# A minibinder against ribosomal protein bL9

The target is the bacterial large ribosomal subunit protein bL9.

Target sequence: MQIILRTDFESLGKVGDLVTVKPGYARNFLIPRGIAFAANKSNLARLDQERKTLQMRDLKERRKAGDVYAQINGLRLLKAVQVGEEDRMFGAVTSSDIAELIKERGFEIDRRKIQLNEPIKHLGEFNIPVKLHREVVATVTVDVVPNV

Starting binder sequence: DQEEKDKRLVRRLAKKHIRFLRRKARRLLRELRRSGDRDVERRMRRLFRRHGRIMNRLMKRRGIPEEEREEFRRKLREIMRDFLRLKRKIERQ

In silico complex, binder last:
Amino acid sequence: MQIILRTDFESLGKVGDLVTVKPGYARNFLIPRGIAFAANKSNLARLDQERKTLQMRDLKERRKAGDVYAQINGLRLLKAVQVGEEDRMFGAVTSSDIAELIKERGFEIDRRKIQLNEPIKHLGEFNIPVKLHREVVATVTVDVVPNV
Amino acid sequence: DQEEKDKRLVRRLAKKHIRFLRRKARRLLRELRRSGDRDVERRMRRLFRRHGRIMNRLMKRRGIPEEEREEFRRKLREIMRDFLRLKRKIERQ
């Protein structure tokens, strides 16, 4: 079954790509979630226009991501954390915490774009990627220090 | 202007760490008087190494002038010196 991607999808391709997938995968997952739409021969001109529209939307999103990159790339964030005996942290620094630190600098970032595999459970200095777009990745530094 | 806000926060943290270490020194000396705990010096030295190193690195990284960083280190040395002097005084009793 042929489909056109409405969004970048790791294993299939980028927005606007025409791909062939198993019909069940398309009908039960990709199409209902708005990830793709069906490609029919009877709608070739419409499908081509939709592909162009999707590709143009992605280009605009990439340009917006470049603007955010210029604002946040290289930010140095400071998180003072509560510690117990032997400077063991009470809890962890999460992507939500990092998003809030960035917001305090005047920039709004969706926490889901912050590439943090697991919460930070140790004191120190951490370089955290922020994936703003498939082709645009910023880096912020988080200093995790004791708040005594 | 954000750089200045960061420096103010770091300066505030440095003062908090000095007060914290003074409080810990006093607590450890009370423990020594009450129970004779011989580990108080080892525990105090560990606190000094960890908090002193963390704050020295942070202050330098965030552009705090060397003069202020030296003052912080001087205060650390003063706390440790006073702690050791009082510890010896207690141990003679």

Every structure and binding outcome described here is a computed prediction, and nothing has been measured.

## The surface around target Val145 and Pro146

The first candidate changes the starting binder, which serves as the initial reference, by putting threonine in place of Gln2, tyrosine in place of His17 and tryptophan in place of Ile54. The modelled interface deteriorates, and the changes are dropped. In the reference, Gln2 rests against target Arg105, His17 hydrogen-bonds to the backbone of target Pro146, and Ile54 fits against target Leu123, Val145 and Pro146. The candidate cannot be placed reliably on the target. Its larger rings may crowd the area around Pro146, although no single change can be blamed.

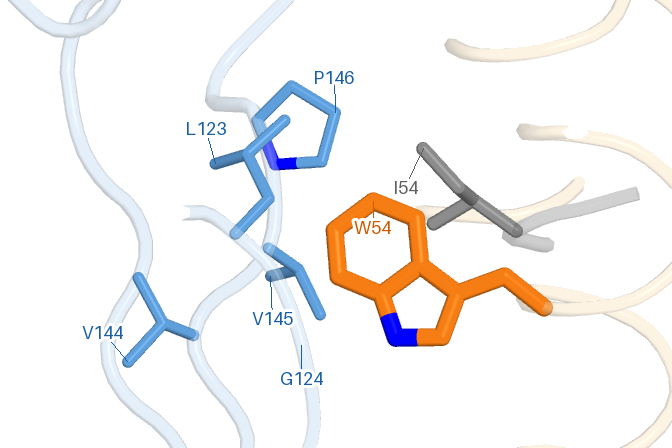
Tryptophan in place of binder Ile54 near target Leu123, Val145 and Pro146, with the old side chain gray, the new one orange and target residues blue. These views use one predicted model apiece and draw its polar contacts as dashes; the discussion ignores those that don't recur across predictions.

The next candidate has histidine in place of Lys16, asparagine in place of Phe20 and phenylalanine in place of Leu58. Together they are predicted to be severely damaging. In the reference, Lys16 hydrogen-bonds to target Asn147 and joins Phe20 against target Val148, while Leu58 meets target Leu78, Asp143 and Val145. No dependable binding arrangement emerges after the changes. Lost cover for Val148 and excess bulk at binder position 58 are both plausible causes.

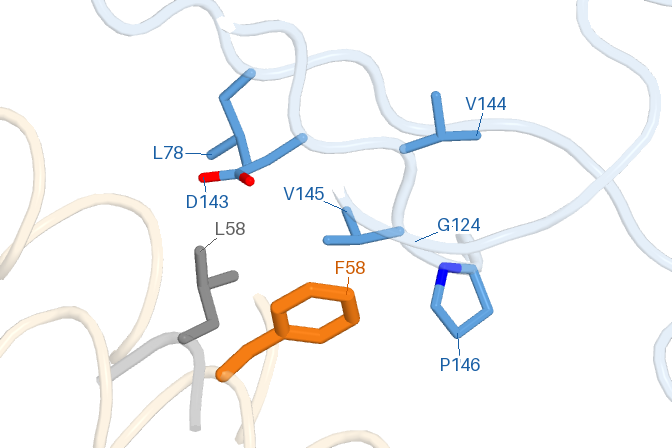
Phenylalanine in place of binder Leu58, with target Leu78, Asp143 and Val145.

With phenylalanine in place of Leu13 and aspartate in place of Leu58, the modelled interface deteriorates sharply. The binder's position on the target again becomes uncertain. Leu13 only grazes target Leu78 and the stretch from Val145 to Asn147, yet a ring may not fit there. Aspartate would also bring a negative charge beside target Asp143 and the nonpolar Leu78 and Val145, probably an unfavorable setting.

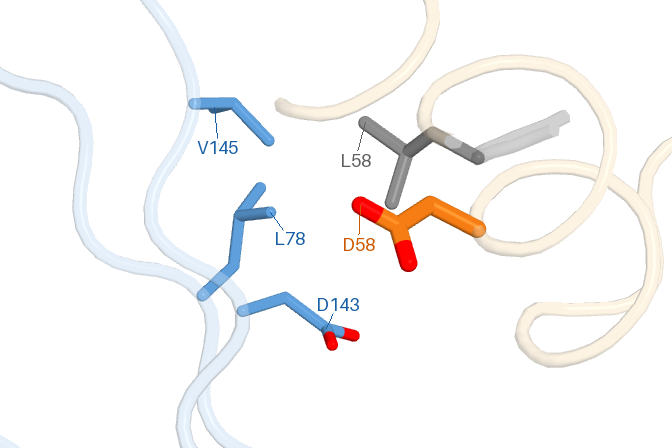
Aspartate in place of binder Leu58, beside target Leu78, Asp143 and Val145.

Another candidate carries serine in place of Gln2 and alanine in place of Leu58. The pair is predicted to be advantageous, and this candidate becomes the reference. Both new residues make less contact than the old: Ser2 just brushes target Arg105, and Ala58 keeps only a faint contact with target Val145. Elsewhere, however, binder Leu13 settles against target Asn147. Binder Arg62 now lies against target Leu78 and Asp143, and is no longer near the like charge of target Arg105. A smaller residue at position 58 may let its neighbors seat better, though its effect cannot be separated from that of the serine.

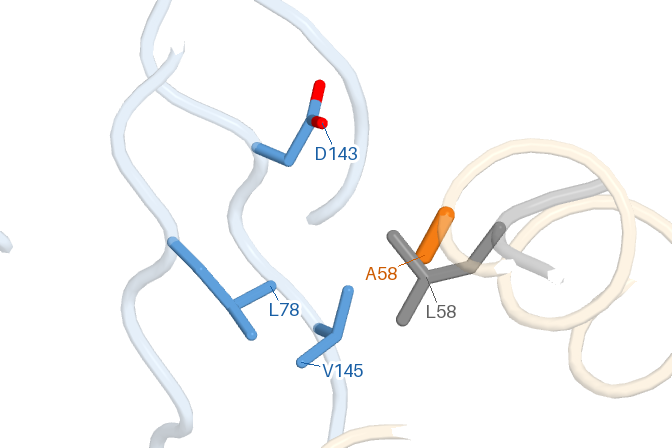
Alanine in place of binder Leu58, with target Leu78, Asp143 and Val145.

## The target's Leu78 strand and C-terminal stretch

Serine in place of Leu13, made alone, is predicted to be highly damaging, so the leucine stays. In the reference it leans on target Asn147, whereas the serine candidate has no well-defined placement. Leucine's nonpolar bulk appears to matter more than its modest contact suggests, and a short polar side chain probably cannot fill the same space.

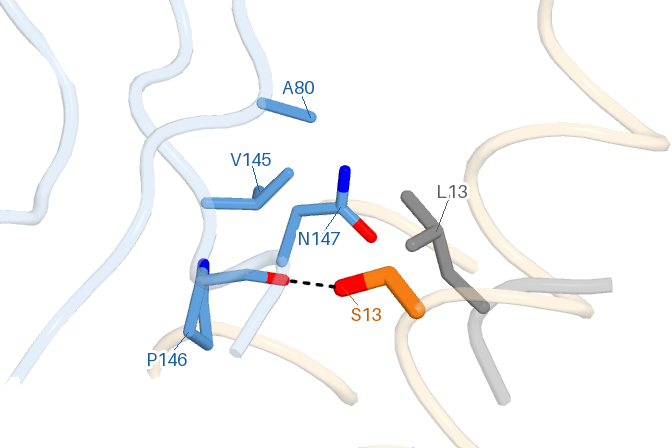
Serine in place of binder Leu13, near target Ala80, Val145, Pro146 and Asn147.

Phenylalanine in place of Arg62 is predicted to be tolerated, with no clear gain, and the reference stands. The arginine forms a salt bridge with target Asp143 and a hydrogen bond to the backbone of target Leu77. The ring gives these up but lies across target Arg76, Leu77, Leu78 and Asp143, while binder Arg61 gains contact with target Thr141. Broader packing seems to offset the lost polar bonds.

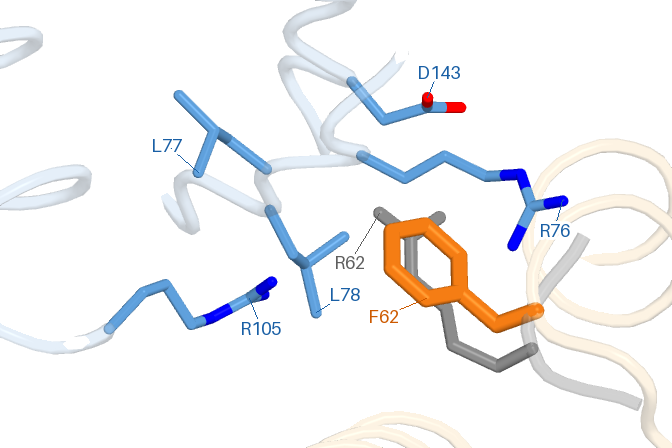
Phenylalanine in place of binder Arg62, with target Arg76, Leu77, Leu78 and Asp143.

The following candidate combines tyrosine in place of Leu13, tryptophan in place of Phe20 and tyrosine in place of Arg50. The modelled interface deteriorates greatly. Tyr13 meets target Leu78 and Ala80 instead of Asn147, and Trp20 remains on target Val148. Tyr50 keeps contact with target Asp87 and adds target Leu123, trading a hydrogen bond to the backbone of target Glu86 for one to that of Leu123. Binder His51 and Arg62 lose their packing against target Asp87 and Asp143, respectively. The rings all find partners but may shift the rest of the binder, and the contacts only partly explain so large a loss.

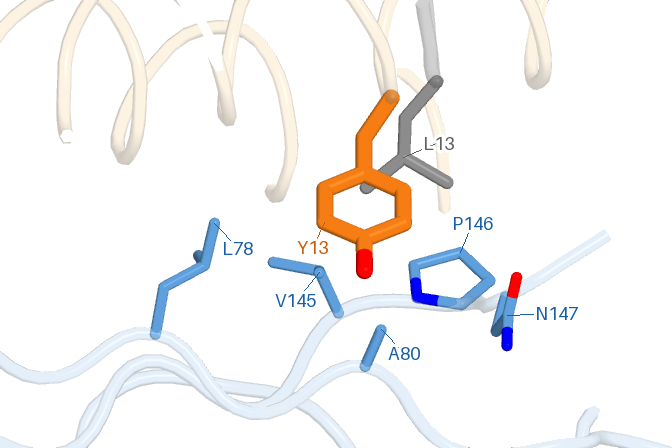
Tyrosine in place of binder Leu13, near target Leu78, Ala80 and Asn147.

With asparagine in place of His17, the modelled interface improves, and the change enters the reference. Asparagine preserves the hydrogen bond to the backbone of target Pro146 while shedding the ring's packing against Pro146 and Val148. New contacts appear elsewhere: binder Lys16 hydrogen-bonds to the backbone of target Val148, binder Lys24 forms a salt bridge with target Glu85, and binder Asp6 reaches target Leu78. A compact hydrogen-bond donor probably lets the first helix fit more closely.

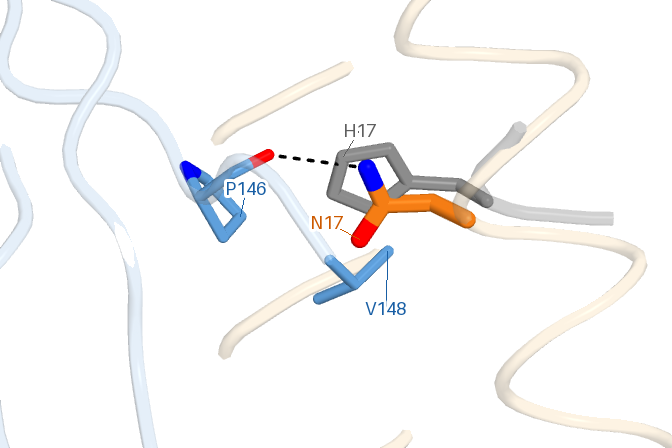
Asparagine in place of binder His17, beside target Pro146 and Val148.

## The patch around target Arg76 and Asp143

Phenylalanine in place of Leu13, tryptophan in place of Arg61 and lysine in place of Arg62 are together predicted to be very damaging. In the reference, Arg61 forms salt bridges with target Glu125 and Asp143, and Arg62 bonds to Asp143 and to the backbone of target Arg76 and Leu77. Tryptophan cannot form salt bridges, and lysine keeps the charge without arginine's broad hydrogen-bonding group. The candidate yields no trustworthy complex, so these causes remain inferences, and the loss of Leu13 might be enough by itself.

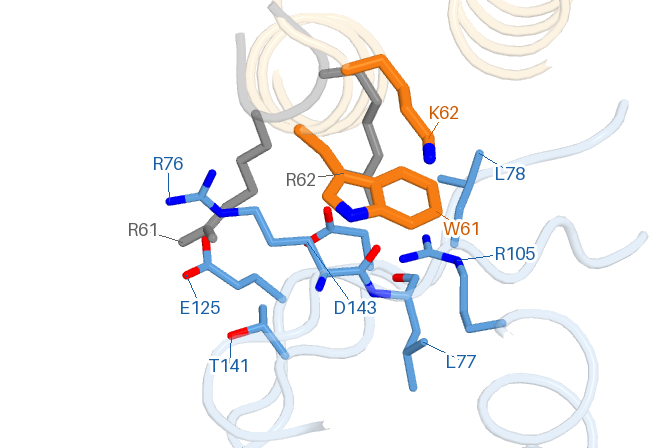
Tryptophan in place of binder Arg61 and lysine in place of Arg62, laid onto the reference's pose near target Arg76, Glu125 and Asp143.

The next candidate has leucine in place of Val10, valine in place of Ile54 and phenylalanine in place of Arg62. The combination is predicted to be advantageous, and all three changes pass into the reference. Leu10 offers a longer side chain to the same partner, target Leu78, and Val54 keeps contact with target Leu123, Gly124 and Val145 using less bulk. Phe62 covers target Arg76 through Leu78 and Asp143, giving up the arginine's polar bonds but removing a positive charge that had again come near target Arg105. Binder Arg61 gains a backbone hydrogen bond with target Arg76. Since Phe62 alone was neutral in an earlier reference, the gain may arise from the other changes or from the combination.

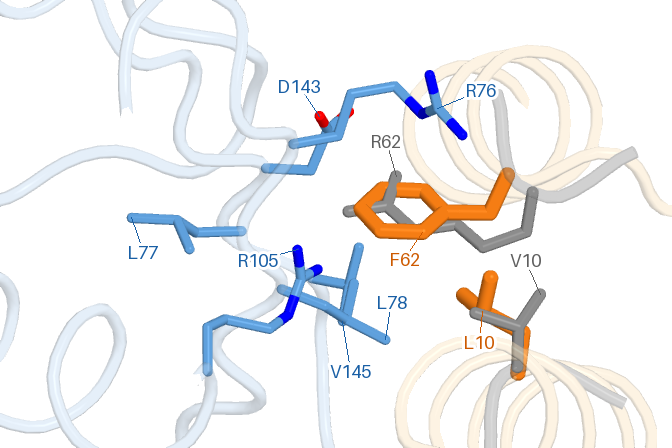
Phenylalanine in place of binder Arg62 and leucine in place of Val10, with target Arg76, Leu78, Arg105 and Asp143.

## The target's acidic stretch and the binder's helices

Leucine in place of Arg50 leaves the modelled interface about as good as before, and the reference keeps its arginine. The salt bridge to target Asp87 disappears, and leucine only skims target Asp87, Leu123 and Pro146. The bridge seems to contribute little overall, as is common when water competes for charged groups.

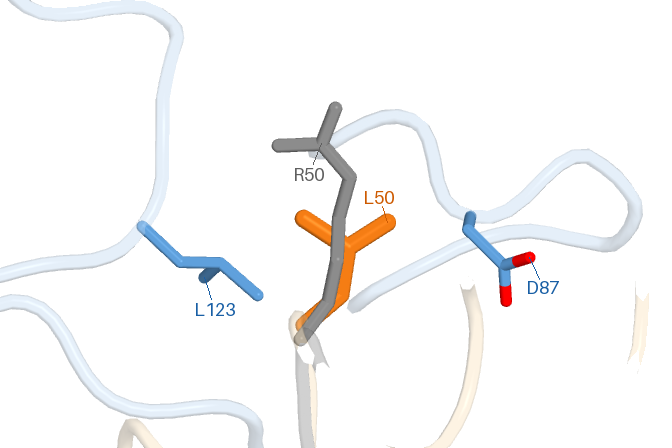
Leucine in place of binder Arg50, with target Asp87 and Leu123.

Isoleucine in place of Val40 is predicted to be tolerated without benefit, and is not carried forward. Neither side chain at this site in the second helix makes lasting contact with the target.

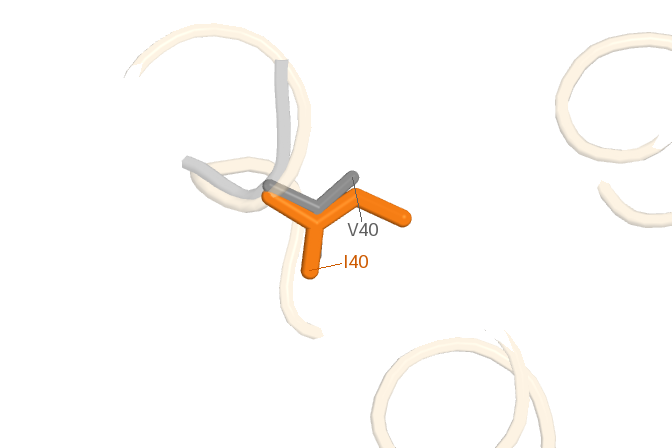
Isoleucine in place of binder Val40, with no target residue close enough to be drawn.

A further candidate brings together phenylalanine in place of Leu28, glutamate in place of Asp37 and leucine in place of Arg50. The modelled interface holds level, and the reference is retained. Binder positions 28, in the first helix, and 37, in a loop, have no steady target partner before or after. Leu50 here rests on target Asp87 and Leu123, but both the Arg50 salt bridge and binder His51's hydrogen bond to Asp87 are lost. The new packing may compensate, or these bonds may count for little.

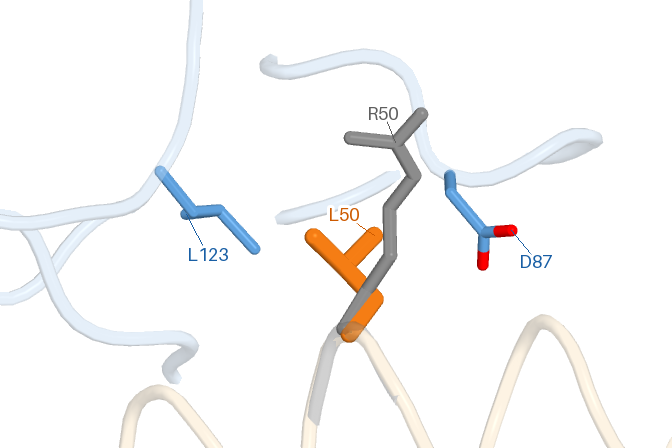
Leucine in place of binder Arg50, beside target Asp87 and Leu123.

On its own, phenylalanine in place of Leu28 is predicted to be neutral and is set aside. Like the leucine, the ring does not consistently reach the target.

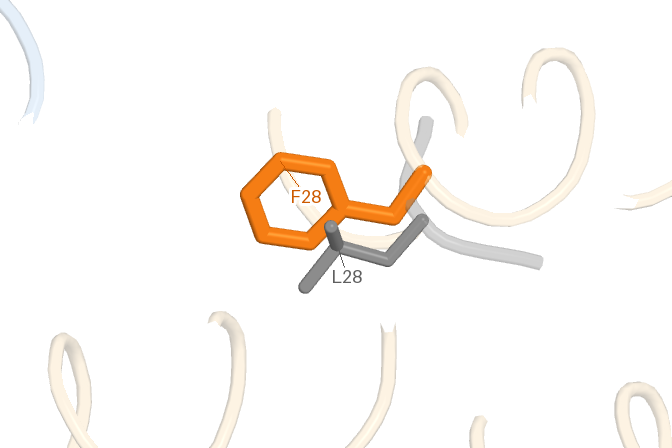
Phenylalanine in place of binder Leu28, with no target residue near enough to show.

Valine in place of Leu9 is predicted to be tolerated, leaving the reference as it is. Both residues lie against target Leu78, so the shorter branched side chain appears sufficient for this contact.

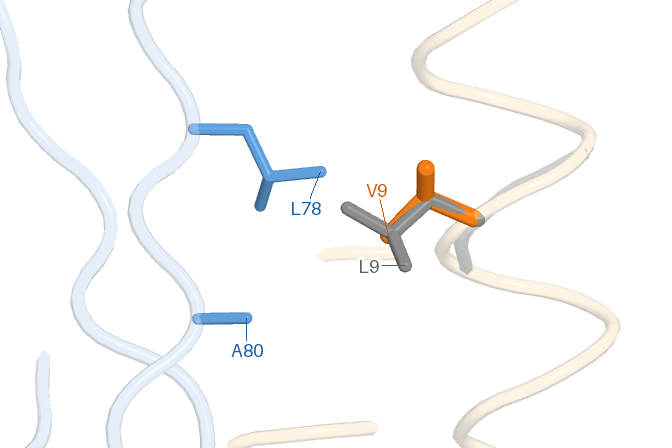
Valine in place of binder Leu9, near target Leu78 and Ala80.

With valine in place of Lys24 and arginine in place of Glu31, the modelled interface neither improves nor deteriorates appreciably, and neither change is kept. In this reference Lys24 makes only glancing contact with target Glu85, so there is probably little to lose. Val24 has no stable target contact, nor does either residue at position 31. Binder Arg50 gains contact with target Leu123, without evident benefit.

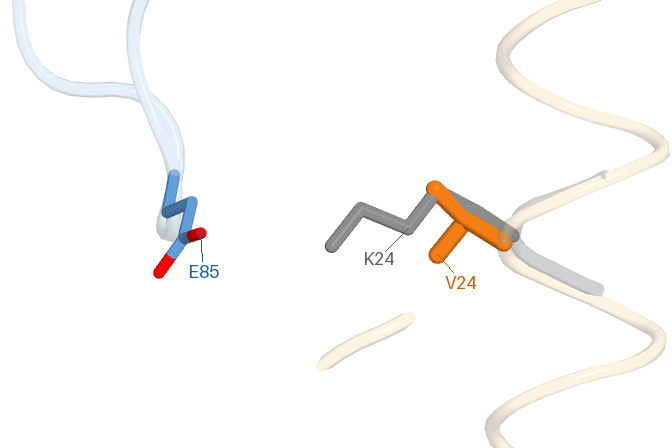
Valine in place of binder Lys24, with target Glu85.

## The whole interface

The best design carries Ser2, Leu10, Asn17, Val54, Ala58 and Phe62. Its modelled interface is greatly improved over that of the starting binder and is predicted with confidence.

Final binder sequence: DSEEKDKRLLRRLAKKNIRFLRRKARRLLRELRRSGDRDVERRMRRLFRRHGRVMNRAMKRFGIPEEEREEFRRKLREIMRDFLRLKRKIERQ

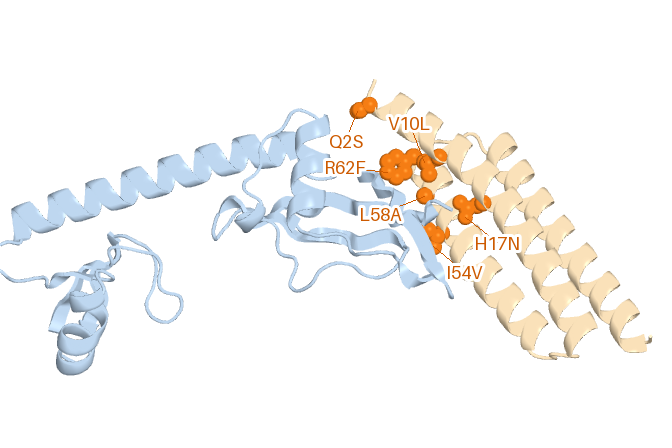
The final complex, with the target pale blue, the binder pale orange and the side chains that differ from the start as orange spheres.

## What the target asks of a binder

The predictions favor nonpolar cover for target Leu78, supplied by binder Leu9, Leu10 and Phe62. Valine serves about equally at position 9, as does arginine at 62 when compared alone. Facing target Leu123, Asp143 and Val145, they favor small nonpolar residues, Val54 and Ala58, although each was introduced alongside other changes.

Along the target's C-terminal stretch, the favored binder has Leu13 against Asn147, Lys16 and Phe20 around Val148, and the compact donor Asn17 bonded to the backbone of Pro146. Positions 13 and 17 have the clearest support, because single changes there alter the outcome.

Charged groups complete the modelled interface: binder Arg61 pairs with target Glu125 and Asp143, Asp6 with target Arg105, and Arg46 and Arg50 with target Glu86 and Asp87, respectively. The Arg50 bridge appears dispensable, and the changes tried at binder positions 24, 28, 31, 37 and 40 make little difference.

The predictions argue directly against serine at binder position 13. On the weaker evidence of combined changes, they also disfavor large aromatic rings at 13, 17, 54, 58 and 61, and a negative charge at 58.